Editing a minibinder against a bacterial D-sorbitol dehydrogenase

The target is a bacterial membrane-bound, FAD-containing D-sorbitol dehydrogenase, possibly a single domain of it.

Target sequence: MTSVVNRSAAGAAPADDRTSAGTSDTAGPTTPAAGAPTRLDRFLAFSVEATAFTRYELVGTGQAEAYLAAVDGVVGPALVDDLLDRYDLVLARAAAGEAGTSALLRRHLLGDARLGPVARNLAKMWFVGTWYELPRTWTEAYPLQTRNETFVVSAGAYVEGLLWPAIGANPPGAKPPGFGSWSQPPRIPAPR

Starting minibinder: MRRRDFSSSSGLSAESIEQLIYYLLFSSNEEDLIEFLKKNGLSEETIKKIIHAHRILSEFLIDD

Here is the predicted structure of the unmutated complex.
């Protein structure tokens, strides 16, 4: 009986030093090798799948970096890396002919108890510039970097949400940048 | 008439926007979403894109 539980302590493998400050030993952010996709490129590739919008359209919102930073801030970059790795696995298995991309996505990413809710929230964030709180069962099982709450990423993110170009409309004039109102969910239509 | 009605505006009414957000993010009823999108004059290609996103979102809205 091996203490596989200790794997996670040793599994902080990217860092061989346990620096508690969260400051990397490496000077500055590392630029990926030429020709390899950046982390942002991988996030955009996933986002194309999640939204059915083209990469060009997603880049055109100007929000890709802000959304990646937002999800990193909520769930931590390690979970986001795992999500992007899982999407790469889906693509590789689809290319190998194992099944269609949608079926593999459902099986390996969207159906995952840890990654699925995050992936779904990323799609919602692209559409309305809003991060929604994760389910209670999720937060009981997995750590968060911040409070579990719904928030609009920014006034710019809401304006650039995919909802508006998807329906050929402009955002409504009634979107105040009010600090307190960003925490309120949309009203649900009442029965008539 | 005296009211400045830019009828239909270049955007949806606040009520229509709330309904769209509801159908997209909080409802699994694809038929209601399609009907809403068609009523608002969206093309079949655009509706297909929205339905694809809705199907992804809905898989986790309908946990039994």
């Amino acid at each position: 009986m091996t203490s596989v539980v200790n794997r996670s302590a040793a599994g902080a493998a990217p860092a061989d030093d346990r620096t508690s400050a969260g400051t990397s030993d490496t000077a500055g952010p590392t630029t990926p090798a030429a020709g390899a996709p950046t982390r942002l490129d991988r996030f955009l590739a996933f986002s194309v799948e999640a939204t059915a919008f083209t990469r060009y359209e997603l880049v055109g919102t100007g929000q890709a970096e802000a959304y990646l930073a937002a999800v990193d801030g909520v769930v931590g970059p390690a979970l986001v890396d795992d999500l992007l790795d899982r999407y790469d696995l889906v693509l590789a298995r689809a290319a190998a002919g194992e099944a269609g991309t949608s079926a593999l996505l459902r099986r390996h990413l969207l159906g995952d108890a840890r990654l699925g809710p995050v992936a779904r929230n990323l799609a919602k964030m692209w559409f309305v510039g809003t991060w929604y709180e994760l389910p209670r069962t999720w937060t009981e099982a997995y750590p968060l970097q911040t409070r579990n709450e719904t928030f609009v990423v920014s006034a710019g993110a809401y304006v650039e949400g995919l909802l508006w170009p998807a329906i050929g409309a402009n955002p409504p004039g009634a979107k105040p940048p009010g600090f307190g109102s960003w925490s309120q969910p949309p009203r649900i239509p009442a029965p008539r | 008439m005296r009211r400045r009605d830019f009828s239909s505006s270049s955007g949806l009414s606040a009520e229509s926007i709330e309904q769209l957000i509801y159908y997209l993010l909080f409802s699994s009823n694809e038929e209601d979403l399609i009907e809403f999108l068609k009523k608002n004059g969206l093309s079949e290609e655009t509706i297909k894109k929205i339905i694809h996103a809705h199907r992804i979102l809905s898989e986790f809205l309908i946990d039994d």

All structures and binding effects described here were computed, and only experiments could confirm them.

Trial 1. The edit L20D was predicted to bind worse than the parent, here the starting design. Leu20, in the binder's first helix, had rested against the target's Leu163 and Ile167, whereas the variant could not be placed reliably on the target. Aspartate is short and charged, and burying it against two aliphatic side chains would probably cost its hydration with nothing in return. The edit was dropped.

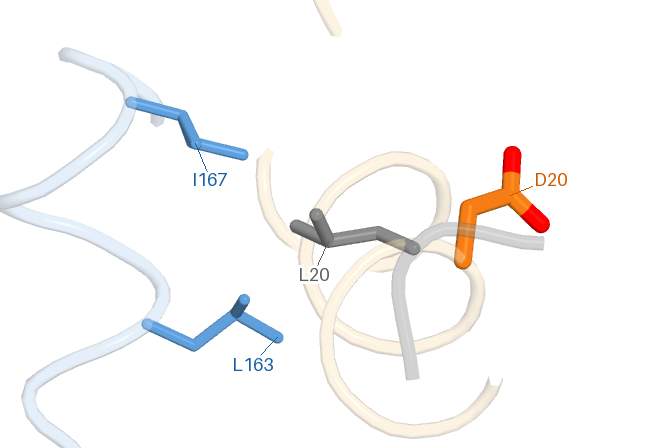
L20D near the target's Leu163 and Ile167, with the variant laid onto the earlier pose, the old side chain gray, the new one orange and target residues blue. These views use one predicted model apiece and draw its polar contacts as dashes; the text goes by what most predictions agree on, which may be fewer bonds.

Trial 2. Together, Y22R and F26L were predicted to destabilize the complex. In the parent's first helix, Tyr22 lay against the target's Ile188 and Pro189, and Phe26 met the target's Tyr132. The variant had no dependable binding position. Aromatic rings pair well with proline and with other rings, so removing either could have hurt, but their effects could not be separated. Neither edit was kept.

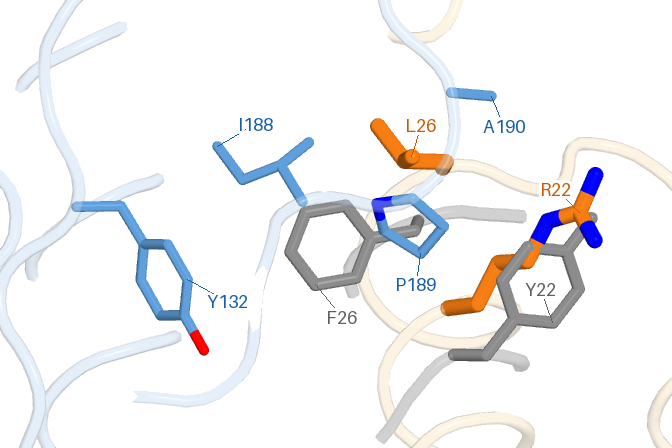
F26L and Y22R with the target's Tyr132, Ile188, Pro189 and Ala190.

Trial 3. With L24E and I56N, the binder was predicted to bind worse. Its Leu24, in the first helix, had touched the target's Phe127, and its Ile56, in the third helix, had touched the target's Ala50. How the variant would sit was uncertain. Both edits put polar groups against nonpolar surface, a plausible penalty in either place, and both were discarded.

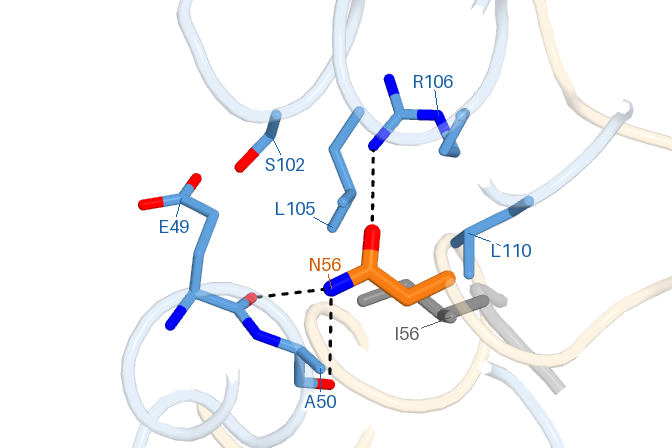
I56N with the target's Glu49, Ala50, Ser102, Leu105, Arg106 and Leu110.

Trial 4. F26Q, made alone, was predicted to destabilize the complex. The parent's Phe26 had leaned on the target's Tyr132, and with glutamine there no trustworthy arrangement emerged. A flexible amide is probably a poor substitute for a broad nonpolar ring. This suggested that losing Phe26 could also have contributed in trial 2. The parent was retained.

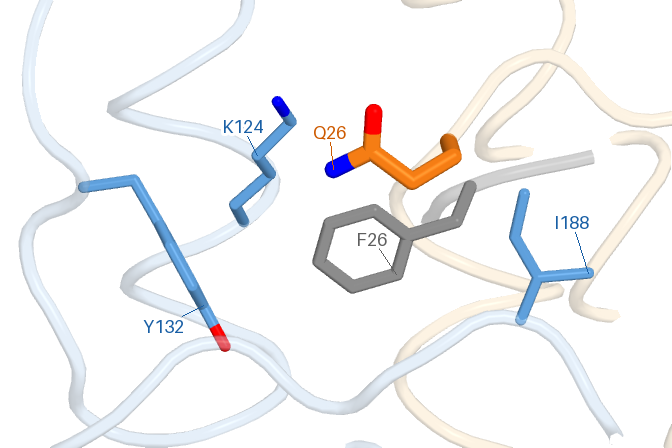
F26Q with the target's Lys124, Tyr132 and Ile188.

Trial 5. The pair L42Q and F60A was predicted to bind about as well as the parent. In a binder loop, Gln42 touched the target's Ile167 just as Leu42 had. Near the binder's C-terminus, Phe60 had contacted the target's Leu110 and Arg120, including a backbone hydrogen bond to the arginine, while Ala60 made no lasting contact. Those interactions may have mattered little, or the accompanying shift in the binder's position may have compensated. The edits were not carried forward.

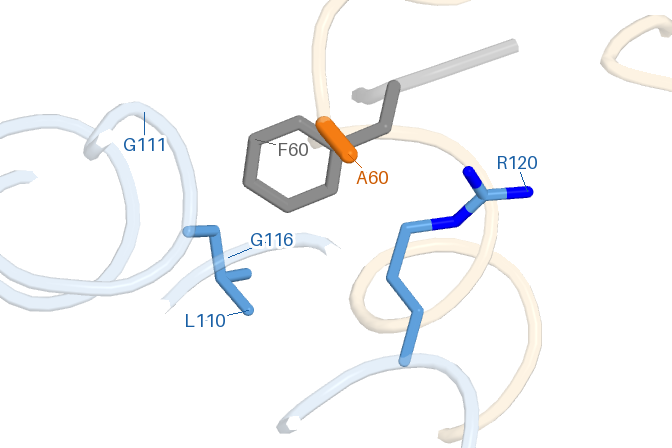
F60A with the target's Leu110, Gly111, Gly116 and Arg120.

Trial 6. Combining L25Y, F26T and L42V gave a design predicted to bind worse. The parent's Leu25, in the first helix, had sat against the target's Lys124 and Val128, while its Phe26 and Leu42 met the target's Tyr132 and Ile167, respectively. The variant's placement was too uncertain to assign contacts. Losing the Phe26 ring was a reasonable suspect after trial 4, although the other edits could have contributed. All three were set aside.

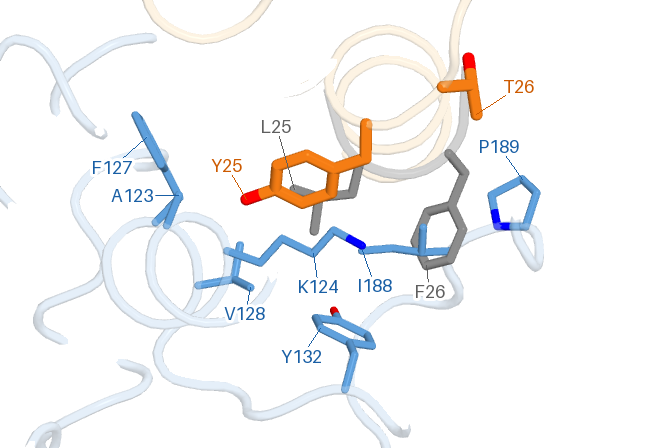
L25Y and F26T with the target's Ala123, Lys124, Phe127, Val128, Tyr132, Ile188 and Pro189.

Trial 7. The edit I50F was predicted to stabilize the complex greatly. Ile50, in the binder's third helix, had reached the target's Ala166 and Ile167. Phe50 kept these partners and extended to the target's Phe127 and Leu163, so the larger ring probably filled a hydrophobic space that isoleucine had left partly empty. The binder also shifted: its Thr46 gained a hydrogen bond to the backbone of the target's Ala166, its Lys49 met the target's Ala52, and its Ile21 left the target's Val128. This variant became the parent.

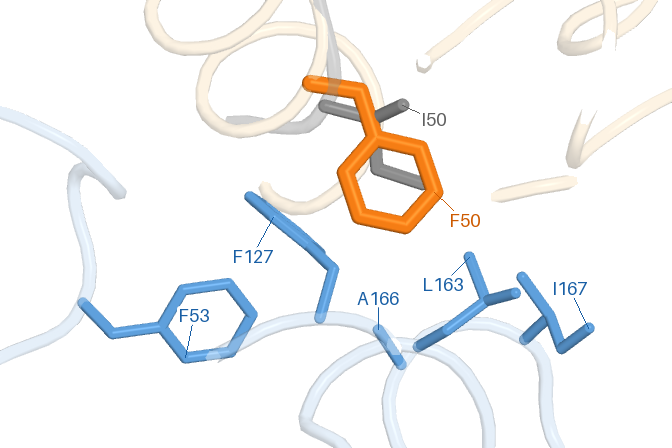
I50F with the target's Phe53, Phe127, Leu163, Ala166 and Ile167.

Trial 8. Made together, S8H, A14E and S28D were predicted to bind better. Binder loop positions 8 and 28 had no persistent target contact before or after. In the first helix, Ala14 had none either, but Glu14 lay against the target's Pro172 and hydrogen-bonded to the backbone of its Gly173. Glutamate could offer both a carbon stem for the proline and an acceptor for the backbone, making it the likeliest contributor, though it was not tested alone. As the binder resettled, its Phe6, Ile17 and Glu18 gained contacts with the target's Pro165, Ala169 and Arg187, respectively. All three edits entered the parent.

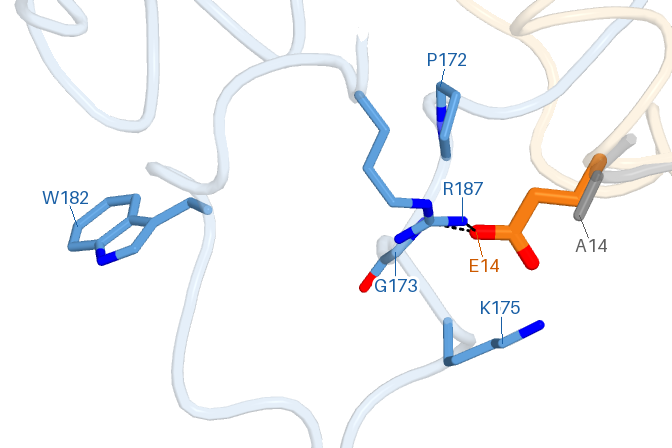
A14E with the target's Pro172, Gly173, Lys175, Trp182 and Arg187.

Trial 9. T46Q was predicted to bind far worse. Thr46, in the binder's third helix, had only grazed the target's Ala166, and Gln46 only grazed the target's Ile167. The binder moved, bringing its Leu61 to the target's Arg120 but separating its Phe6 from the target's Pro165 and Gly168, and its Ile17 from the target's Ala169. The longer side chain may have disturbed the fit, but such light local contacts did not explain so large an effect. Thr46 stayed.

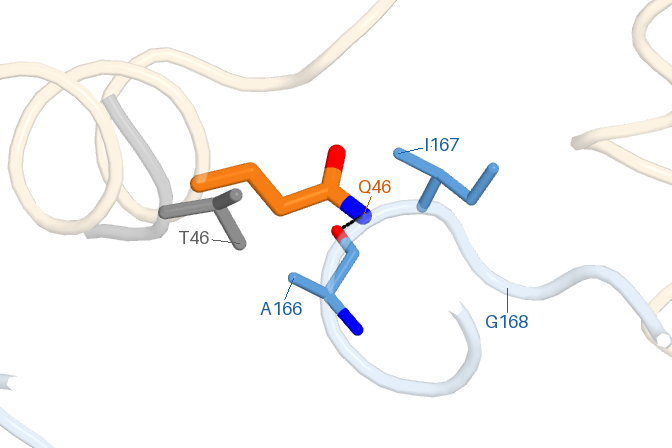
T46Q with the target's Ala166, Ile167 and Gly168.

Trial 10. The edit A53M was predicted to destabilize the complex severely. Ala53, in the binder's third helix, had nestled against the target's Thr51 and Phe127, whereas Met53 touched only the phenylalanine. The binder was displaced, its Glu18 losing packing and a salt bridge with the target's Arg187, and its Ile21 losing the target's Trp164. The helix probably approached too closely here to accommodate methionine, and alanine was kept.

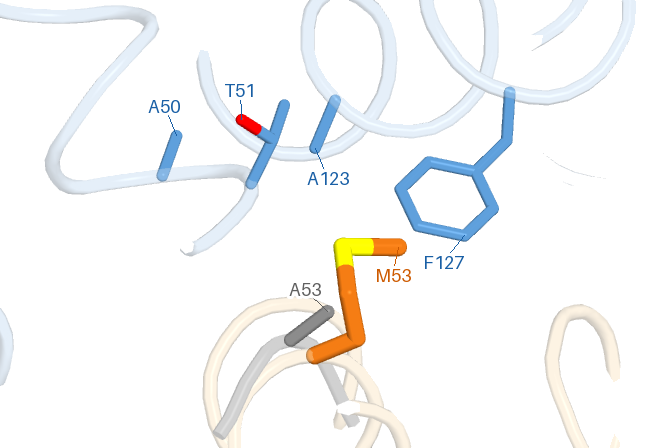
A53M with the target's Ala50, Thr51, Ala123 and Phe127.

Trial 11. On its own, L25Y was predicted to bind much worse. The parent's Leu25 fitted among the target's Lys124, Phe127 and Val128, but Tyr25 retained only the lysine. The binder's Phe6 and Ile17 also lost contacts around the target's Pro165 to Ala169. A rigid ring with a polar tip seemed ill suited to this leucine-sized site, which was consistent with trial 6. The edit was rejected.

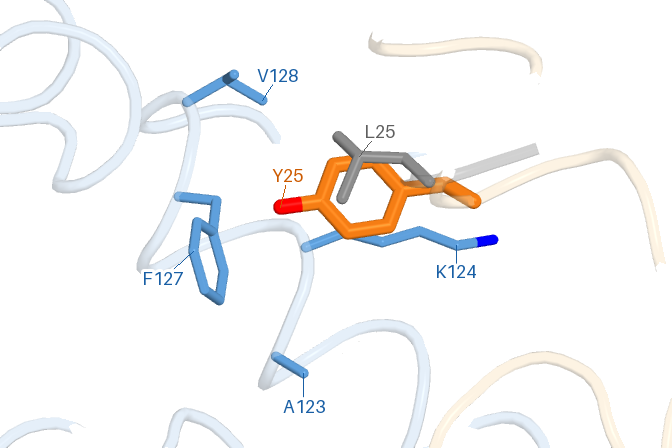
L25Y with the target's Ala123, Lys124, Phe127 and Val128.

Trial 12. The combination of S7Q, I21F and L61W was predicted to destabilize the complex strongly. Binder loop position 7 stayed clear of the target, and Trp61 lost the faint contact that Leu61 had made with the target's Arg106. In the first helix, Phe21 kept the isoleucine's target partners, Leu163, Trp164 and Pro186, and added Val128. However, the binder shifted, its Leu25 leaving the target's Phe127 and its Phe6 leaving the target's Pro165 and Gly168. The ring may have crowded its neighbors, but no single edit could be blamed, and none was kept.

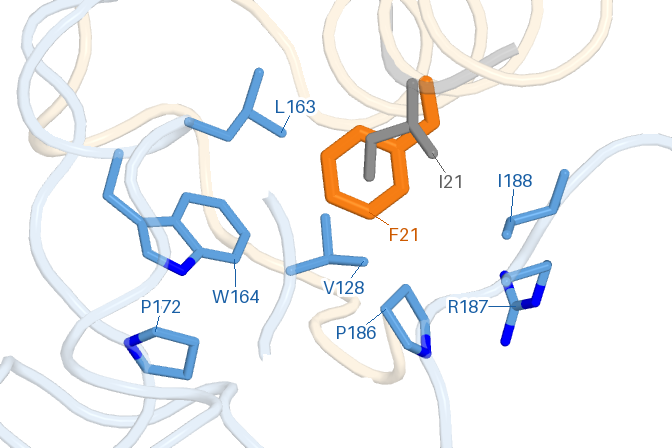
I21F with the target's Val128, Leu163, Trp164, Pro172, Pro186, Arg187 and Ile188.

Trial 13. A variant carrying R2V, S10A and L20K was predicted to bind far worse. In the parent's N-terminal loop, Arg2 had brushed the target's Glu160, and Ser10 had hydrogen-bonded to the backbone of the target's Ile167. The parent's Leu20 covered the target's Leu163 and Ile167. No reliable bound arrangement was found for the variant. A charge at position 20 was again a likely liability, as in trial 1, although losing the serine hydroxyl could also have mattered. The parent was unchanged.

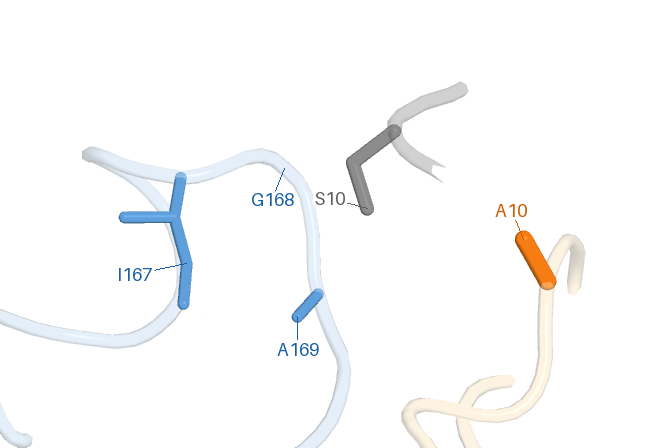
S10A near the target's Ile167, Gly168 and Ala169, with the variant laid onto the earlier pose.

Trial 14. Pairing F6L with T46Q was predicted to destabilize the complex markedly. Phe6, in the binder's N-terminal loop, had lain across the target's Pro165, Gly168 and Ala169, while Leu6 found no regular partner. Gln46 replaced threonine's light touch on the target's Ala166 with a hydrogen bond to that residue's backbone. The binder shifted, and its Leu25 gained the target's Tyr132, but its Ile17 lost the target's Ala169 and Pro172, and its Glu18 lost the target's Arg187. Since T46Q alone had been strongly unfavorable, the role of F6L remained unclear. Both were dropped.

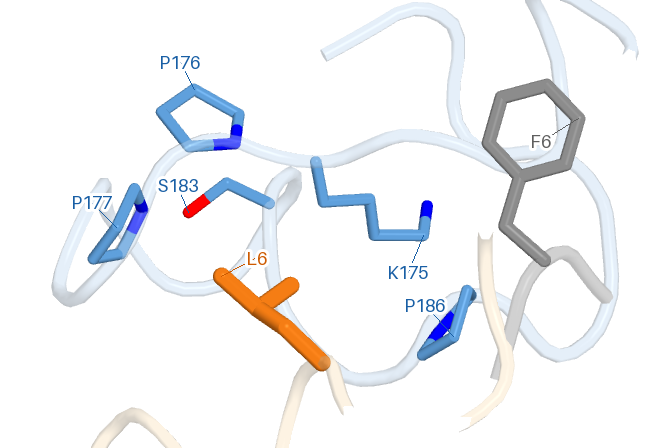
F6L with the target's Lys175, Pro176, Pro177, Ser183 and Pro186, with the old binder laid onto the new pose.

Trial 15. With I17V and L57M, the binder was predicted to bind better. In its first helix, Val17 kept the target's Trp164, Ile167 and Pro172 but gave up Ala169. In its third helix, Met57 kept the target's Ala123 and Lys124 and exchanged Arg120 for Phe127. Flexible methionine often fits well against aromatic rings, and the smaller valine may have eased a shift in position, but neither edit was isolated. The binder's Phe6 lost the target's Pro165 and Gly168, and its Glu18 lost the target's Arg187, so those losses were probably not enough to explain the earlier setbacks. Both edits were kept.

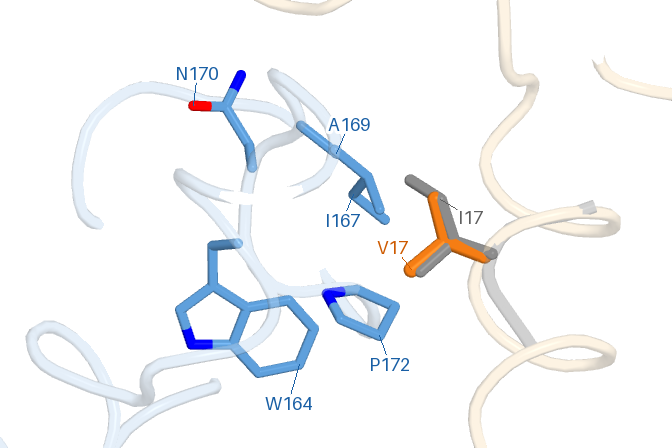
I17V with the target's Trp164, Ile167, Ala169, Asn170 and Pro172.

The best design carried S8H, A14E, I17V, S28D, I50F and L57M. It was predicted to bind far better than the starting design, with a confidently modelled interface.

Final sequence: MRRRDFSHSSGLSEESVEQLIYYLLFSDNEEDLIEFLKKNGLSEETIKKFIHAHRIMSEFLIDD

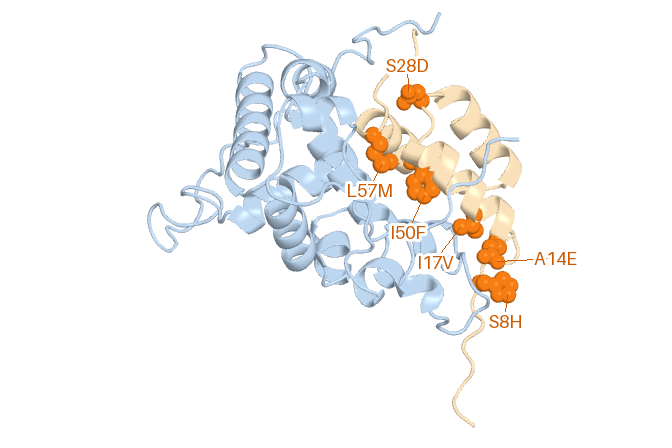
The whole final complex, with the target pale blue, the binder pale orange and the side chains that differ from the start as orange spheres.

Against this target, the predictions favor a well-fitted hydrophobic face spanning the binder's first and third helices. The clearest gain came from phenylalanine at binder position 50, among the target's Phe127, Leu163, Ala166 and Ile167. Around it, the predictions favor the binder's leucines at 20 and 25, a small side chain at 53, and a ring at 26 against the target's Tyr132. The binder's Ile21, Leu24 and Ile56 completed this face, although they were only edited in combinations. Support for its Val17 and Met57, and for its Glu14 beside the target's Pro172 and Gly173, likewise came from combined edits. The binder's Lys49 added a salt bridge to the target's Glu57, whose importance was not tested.

The predictions argue against a charge at binder position 20, tyrosine at 25, glutamine at 26 or 46, and methionine at 53. They favor added bulk only where there appears to be room, and judging a new contact by how well the whole interface fits afterward.